# Mutations in a minibinder against a gammaproteobacterial cyclic nucleotide-binding protein

Target, a cyclic nucleotide-binding protein from Gammaproteobacteria (possibly one domain of it): MSYSNKLRLMEILARLPLFKDLQPADRELVLQMPKAFEVCNQGKALIKEGGYEPFFYIILSGQALVYHRQHQIGQLLPSQFVGEVGFICNEPRSATVIAETDMVLMKIDSDSFQRLPDRVRSAIKDKIIFGLTQRVAQLSERLIELDGVLPVPRLPSIDEEIQLNNES

Starting minibinder: QQQRRSALRIIIELLERLRERLQEALARWRRFDERNDDGDDDDEDWTEIFQDLRAVMRQVAAIERALRRYEQ

All structures and binding outcomes described here come from computation, and none has been measured.

## L53D

L53D, in binder helix 2, is predicted to destabilize the complex severely. The original leucine rests against target I88, whereas the variant cannot be placed on the target with confidence. Burying a carboxylate on a hydrophobic surface probably costs too much in lost hydration. The starting design remains the running best.

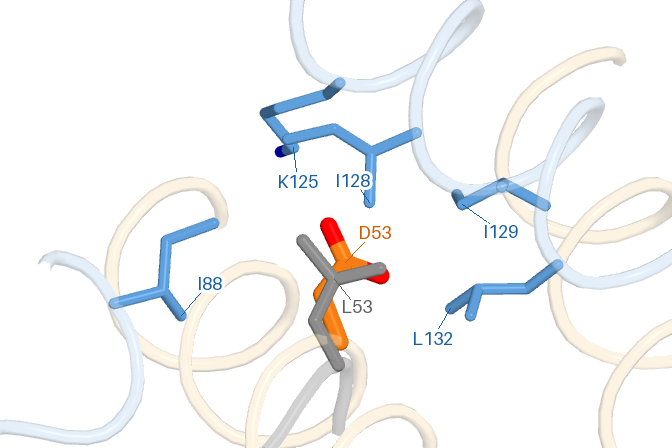
L53D is shown near target I88, I128 and L132, with the old side chain in gray, the new one in orange and target residues in blue. Here and below, any dashes link polar atoms that lie close in one sampled model; the text goes by what most predictions agree on, which may be fewer bonds.

## V56F

With V56F, also in helix 2, predicted affinity decreases sharply. Valine sits against target L132, but phenylalanine only grazes it and the binder shifts. A new salt bridge from binder E64 to target R142 does not compensate. The rigid ring may fit this space poorly, and it is not kept.

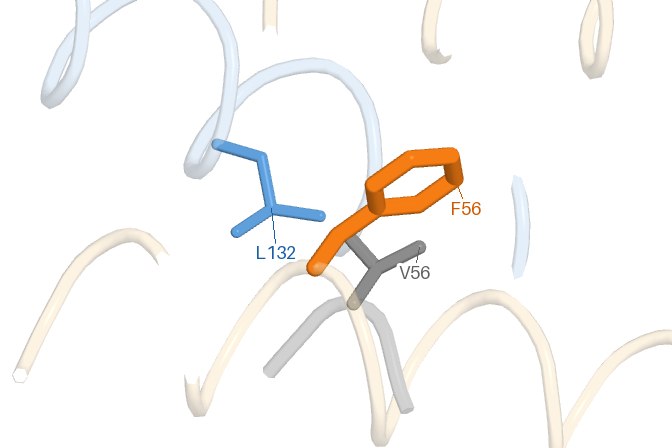
V56F is shown beside target L132.

## D41A

The D41A variant, mutated in the binder's loop, is expected to be a stronger binder. The aspartate forms a salt bridge with target R121 but also lies near the like charge of target D118. Alanine makes no lasting contact, so the repulsion may have outweighed the attraction.

The pose also moves, which could contribute. Binder R54 and V60 gain packing on target I88 and L132, respectively, while binder R19 and L67 lose target V136 and L146. This variant becomes the running best.

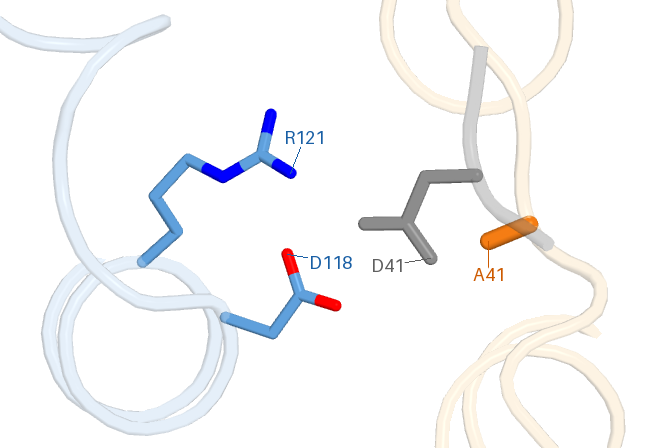
D41A is shown with target D118 and R121.

## V56L

V56L leaves predicted affinity essentially unchanged. Leucine covers target L132 as valine does. Binder L22 gains target T133, while binder M57 loses L132. Set beside V56F, this suggests that the site accommodates a longer aliphatic chain more readily than a ring. The running best retains valine.

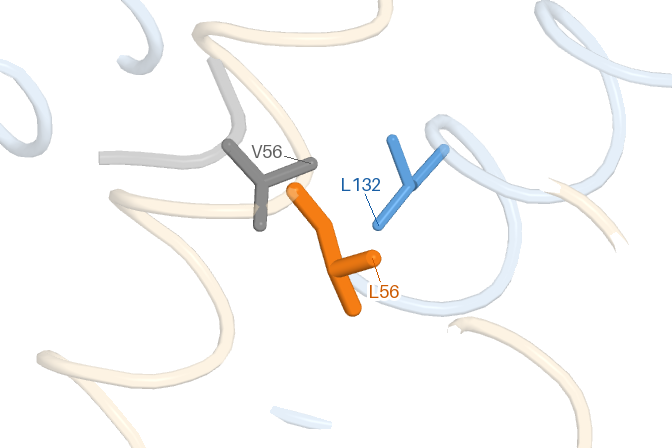
V56L is shown beside target L132.

## D33Q, V56F and A61D

Combining D33Q in helix 1 with V56F and A61D in helix 2 has a strongly negative predicted effect. Q33 removes a repulsion with target D126 but also gives up the salt bridge to target K125. Where alanine only brushes target R135, D61 pairs with it, though close to the negative target E91.

F56 does pack on target L132 here. Its earlier result makes it a suspect, but both charge changes could also matter. None of the three is retained.

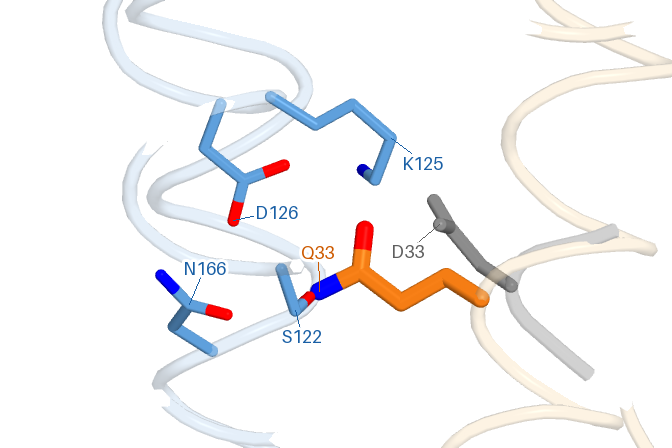
D33Q is shown with target S122, K125 and D126.

## W29Y, W46D and E64W

The variant with W29Y in helix 1 and W46D and E64W in helix 2 is far inferior by the score, and no reliable pose emerges. In the running best, W29 lies on target I129, W46 covers target F113, R121 and K125, and E64 pairs with target R135 while touching target L139. Replacing the broad W46 ring with a small charged group is a plausible cause, although it is not tested separately. The set is discarded.

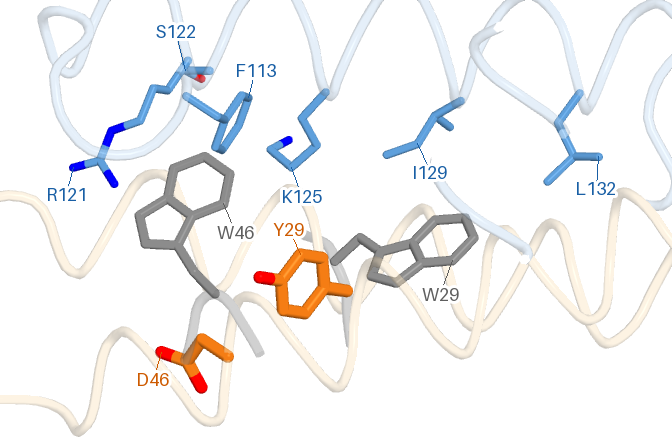
W46D and W29Y are shown near target F113, R121, K125 and I129, with the variant laid onto the earlier design's pose.

## L15F, V56L and M57F

Predicted affinity increases with L15F in helix 1 and V56L and M57F in helix 2. F15 keeps leucine's contacts with target L139, S140 and L143 and adds V136. L56 stays on target L132. F57 retains methionine's contacts with target V85, I88 and L132, loses C89 and reaches I128 and R135.

Elsewhere, binder L67 regains target L146, while binder I12 and V60 lose target L143 and L132. Broader hydrophobic coverage may explain the gain, but no single mutation can be credited. All three enter the running best.

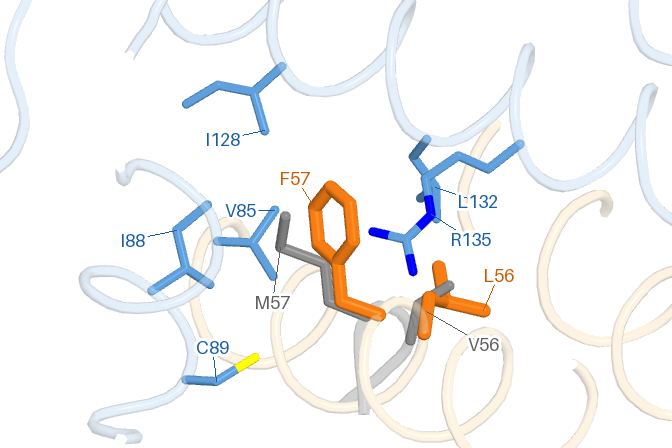
M57F and V56L are shown among target V85, I88, C89, I128, L132 and R135.

## A61G

The predicted effect of A61G, in helix 2, is neutral. Both residues lie at the fringe of target R135, so the methyl group apparently contributes little. Glycine's generally poor helix propensity brings no evident penalty, but the running best keeps alanine.

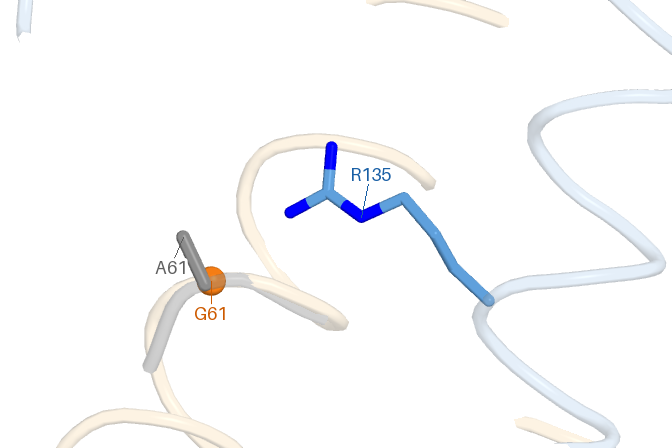
A61G is shown beside target R135.

## R19W, L26Y and F57M

R19W and L26Y in helix 1, with the reversion F57M in helix 2, give a variant expected to bind about as well as the running best. W19 trades arginine's contact with target R154 for P153 and L155. Y26 exchanges target I162 for I158 and hydrogen-bonds to target T133.

M57 recovers target C89 but gives up I128, L132 and R135, while binder V60 picks up L132. Gains and losses may cancel, or each may be small. The mutations are not adopted.

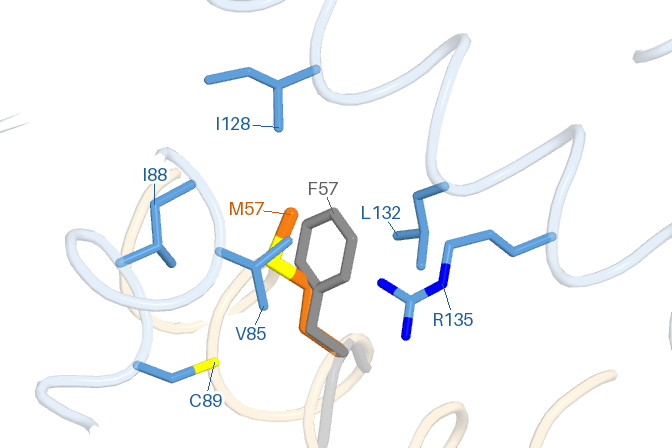
F57M is shown with target V85, I88, C89, I128, L132 and R135.

## F57Y

F57Y is predicted neither to stabilize nor to destabilize the complex appreciably. Tyrosine keeps most of phenylalanine's packing, loses target I88 and hydrogen-bonds to the backbone of target I128 and L132. Binder R58 also gains packing on target C89. The new bonds may only repay the cost of removing the hydroxyl from water. F57 stays.

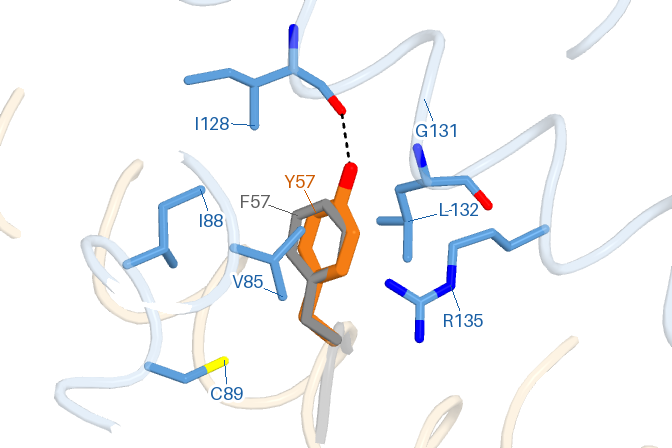
F57Y is shown among target V85, I88, I128, G131, L132 and R135.

## S6R, I12R and R19Q

Together, the helix 1 mutations S6R, I12R and R19Q are level with the running best by the score. Binder position 6 stays clear of the target. R12 turns isoleucine's packing on target D147 into a salt bridge, and Q19 leaves target R154 to skim V136.

Binder R58 gains packing on target C89, but binder L8 loses D147, and binder L67 and E71 lose target L146. These losses may offset the new charge pair. The running best is unchanged.

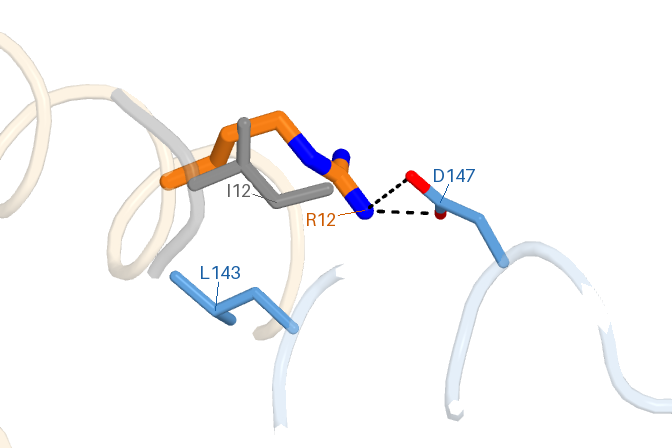
I12R is shown with target L143 and D147.

## I11V, L26V and R58L

Predicted affinity holds steady with I11V and L26V in helix 1 and R58L in helix 2. The valines behave like their predecessors, V11 just reaching target L143 and V26 lying on target I162. L58 packs on target C89, replacing arginine's hydrogen bond to that residue's backbone and its salt bridge with target E91.

Binder L18 gains target V136, and binder L8 loses target D147. The polar contacts of R58 seem replaceable in this setting, although the variant is not carried forward.

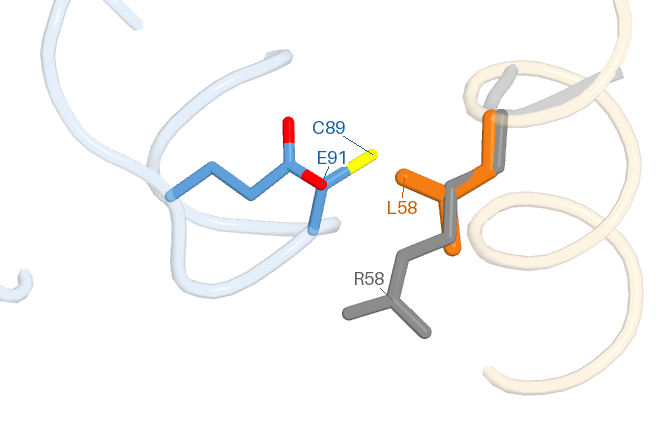
R58L is shown with target C89 and E91.

## L18W, W29Q and F32V

A variant carrying L18W, W29Q and F32V, all in helix 1, is expected to be a weaker binder. W18 lies across target L132, T133 and V136, where leucine makes only glancing contact with V136 and L139. Q29 gives up target I129 to pack and hydrogen-bond with target K125, which V32 no longer reaches.

The pose shifts, binder L8 and I12 lose their hold on target D147, and binder D40 approaches the like-charged target D118. Either the lost rings or the added bulk could be responsible. The set is dropped.

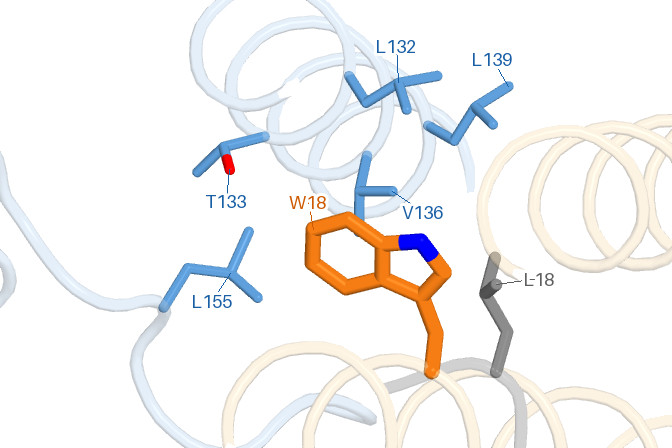
L18W is shown with target L132, T133, V136, L139 and L155.

## R30L, R54W and V60W

R30L in helix 1, with R54W and V60W in helix 2, is predicted to destabilize the complex greatly, leaving its geometry uncertain. In the running best, R30 has no persistent target contact. R54 packs on target I88 and C89 and hydrogen-bonds to the I88 backbone, while V60 rests on target R135. The tryptophans may crowd the interface or forfeit that bond, but their effects cannot be separated. None of these mutations is kept.

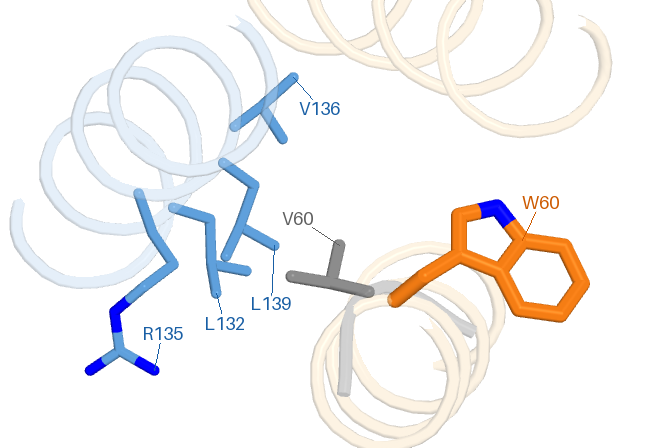
V60W is shown near target L132, R135, V136 and L139.

## I11L, F50M and E71W

Predicted affinity falls steeply with I11L in helix 1 and F50M and E71W in helix 2. The binder adopts a different pose. M50 loses phenylalanine's contacts with target I88 and F113. Binder position 11 moves from the edge of target L143 to I129, L132 and T133, and position 71 from target R142 and L146 to K125, I128 and I129. Removing one aromatic anchor while adding another at the binder's end may favor this rearrangement. The running best stands.

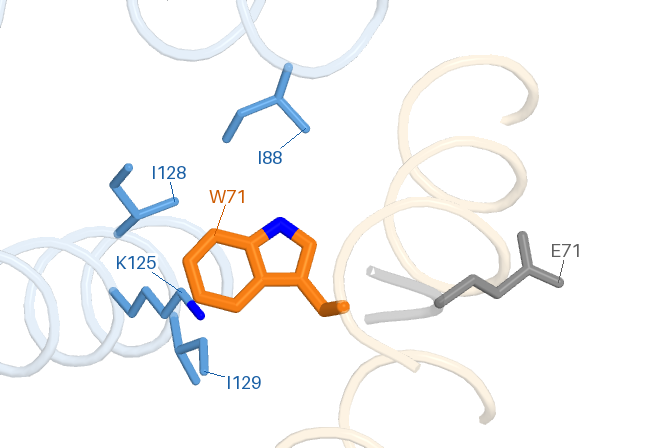
E71W is shown with target I88, K125, I128 and I129, with the old binder laid onto the new pose.

## L8F, L53Y and E71D

For L8F in helix 1 with L53Y and E71D in helix 2, the predicted effect is strongly negative, and no dependable pose is found. In the running best, L8 lies on target L146 and D147, L53 on target I128, and E71 bridges to target R142 while touching L146. Together with L53D, this suggests that position 53 needs a compact nonpolar residue, although the other mutations may contribute. The variant is set aside.

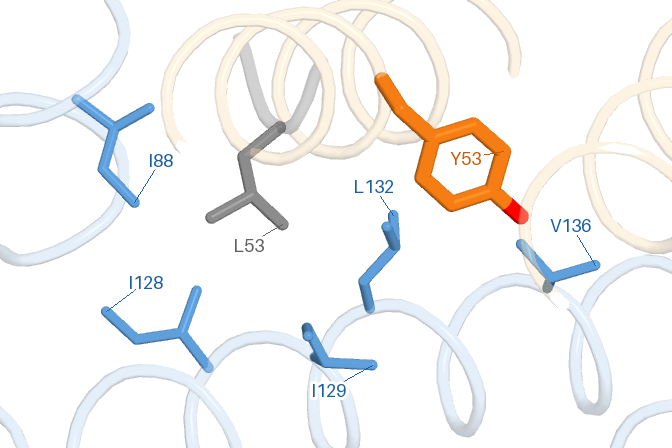
L53Y is shown near target I88, I128, I129 and L132, with the variant laid onto the earlier design's pose.

## E71M

E71M, near the end of helix 2, makes no appreciable difference to predicted affinity. Methionine preserves the packing on target L146 but cannot pair with target R142, and binder L8 loses target D147. The salt bridge appears dispensable, perhaps because water competes with it at the edge of the interface. The running best keeps E71.

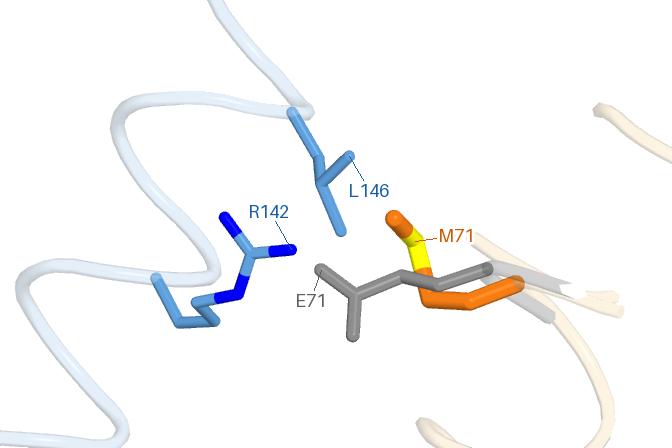
E71M is shown with target R142 and L146.

## R19A, R58V and E64D

R19A in helix 1, with R58V and E64D in helix 2, matches the running best by the score. A19 touches target P153 instead of R154. V58 loses the polar contacts with target C89 and E91, and the shorter D64 loses the salt bridge to target R135 and scarcely reaches L139.

Binder R54 also loses its hydrogen bond to target I88, and binder L67 leaves target L146. New contacts may compensate: binder F15 and V60 pack on target P153 and L139, and binder Q23 hydrogen-bonds to the target R154 backbone. These mutations are not taken up.

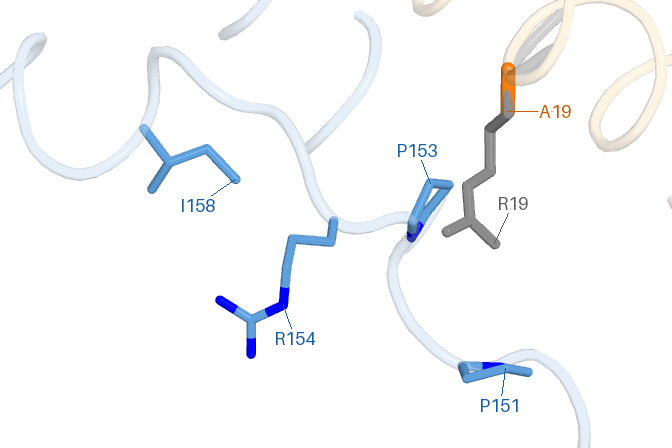
R19A is shown with target P151, P153, R154 and I158.

## Final design and target preferences

The best design overall carries L15F, D41A, V56L and M57F. It is far superior to the start by the score, and its interface is predicted with confidence.

Final sequence: QQQRRSALRIIIELFERLRERLQEALARWRRFDERNDDGDADDEDWTEIFQDLRALFRQVAAIERALRRYEQ

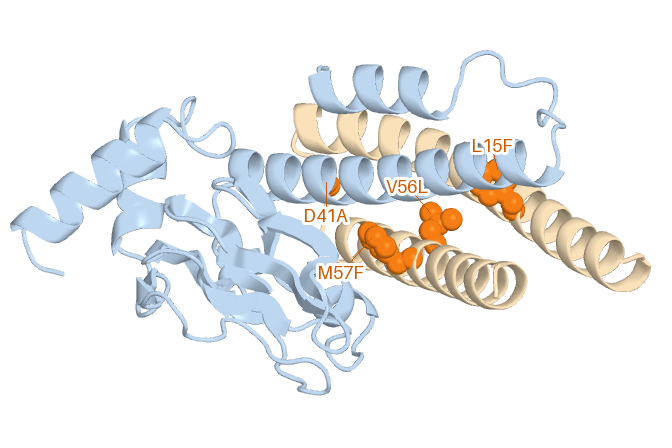
The final complex is shown with the target in pale blue, the binder in pale orange and side chains that differ from the start as orange spheres.

The predictions favor nonpolar coverage of the target's helical surface around I88, I128 and L132. Binder position 53 suits leucine, position 56 valine or leucine, and position 57 a large side chain such as phenylalanine or tyrosine, with methionine also workable. Binder F15, I63 and L67 extend this coverage along target V136 to L146. Binder W29, F32, W46 and F50 cover the region of target F113, K125 and I129, and these aromatics seem worth keeping, although they are only mutated in combination.

Salt bridges appear less important. Those from binder positions 58, 64 and 71 can be lost without a net predicted penalty, the first two in variants with other changes. Alanine is favored over aspartate at binder position 41, near target D118. The predictions argue most directly against aspartate at binder position 53 and phenylalanine at 56, and more tentatively against bulky rings at 53, 54 and 60.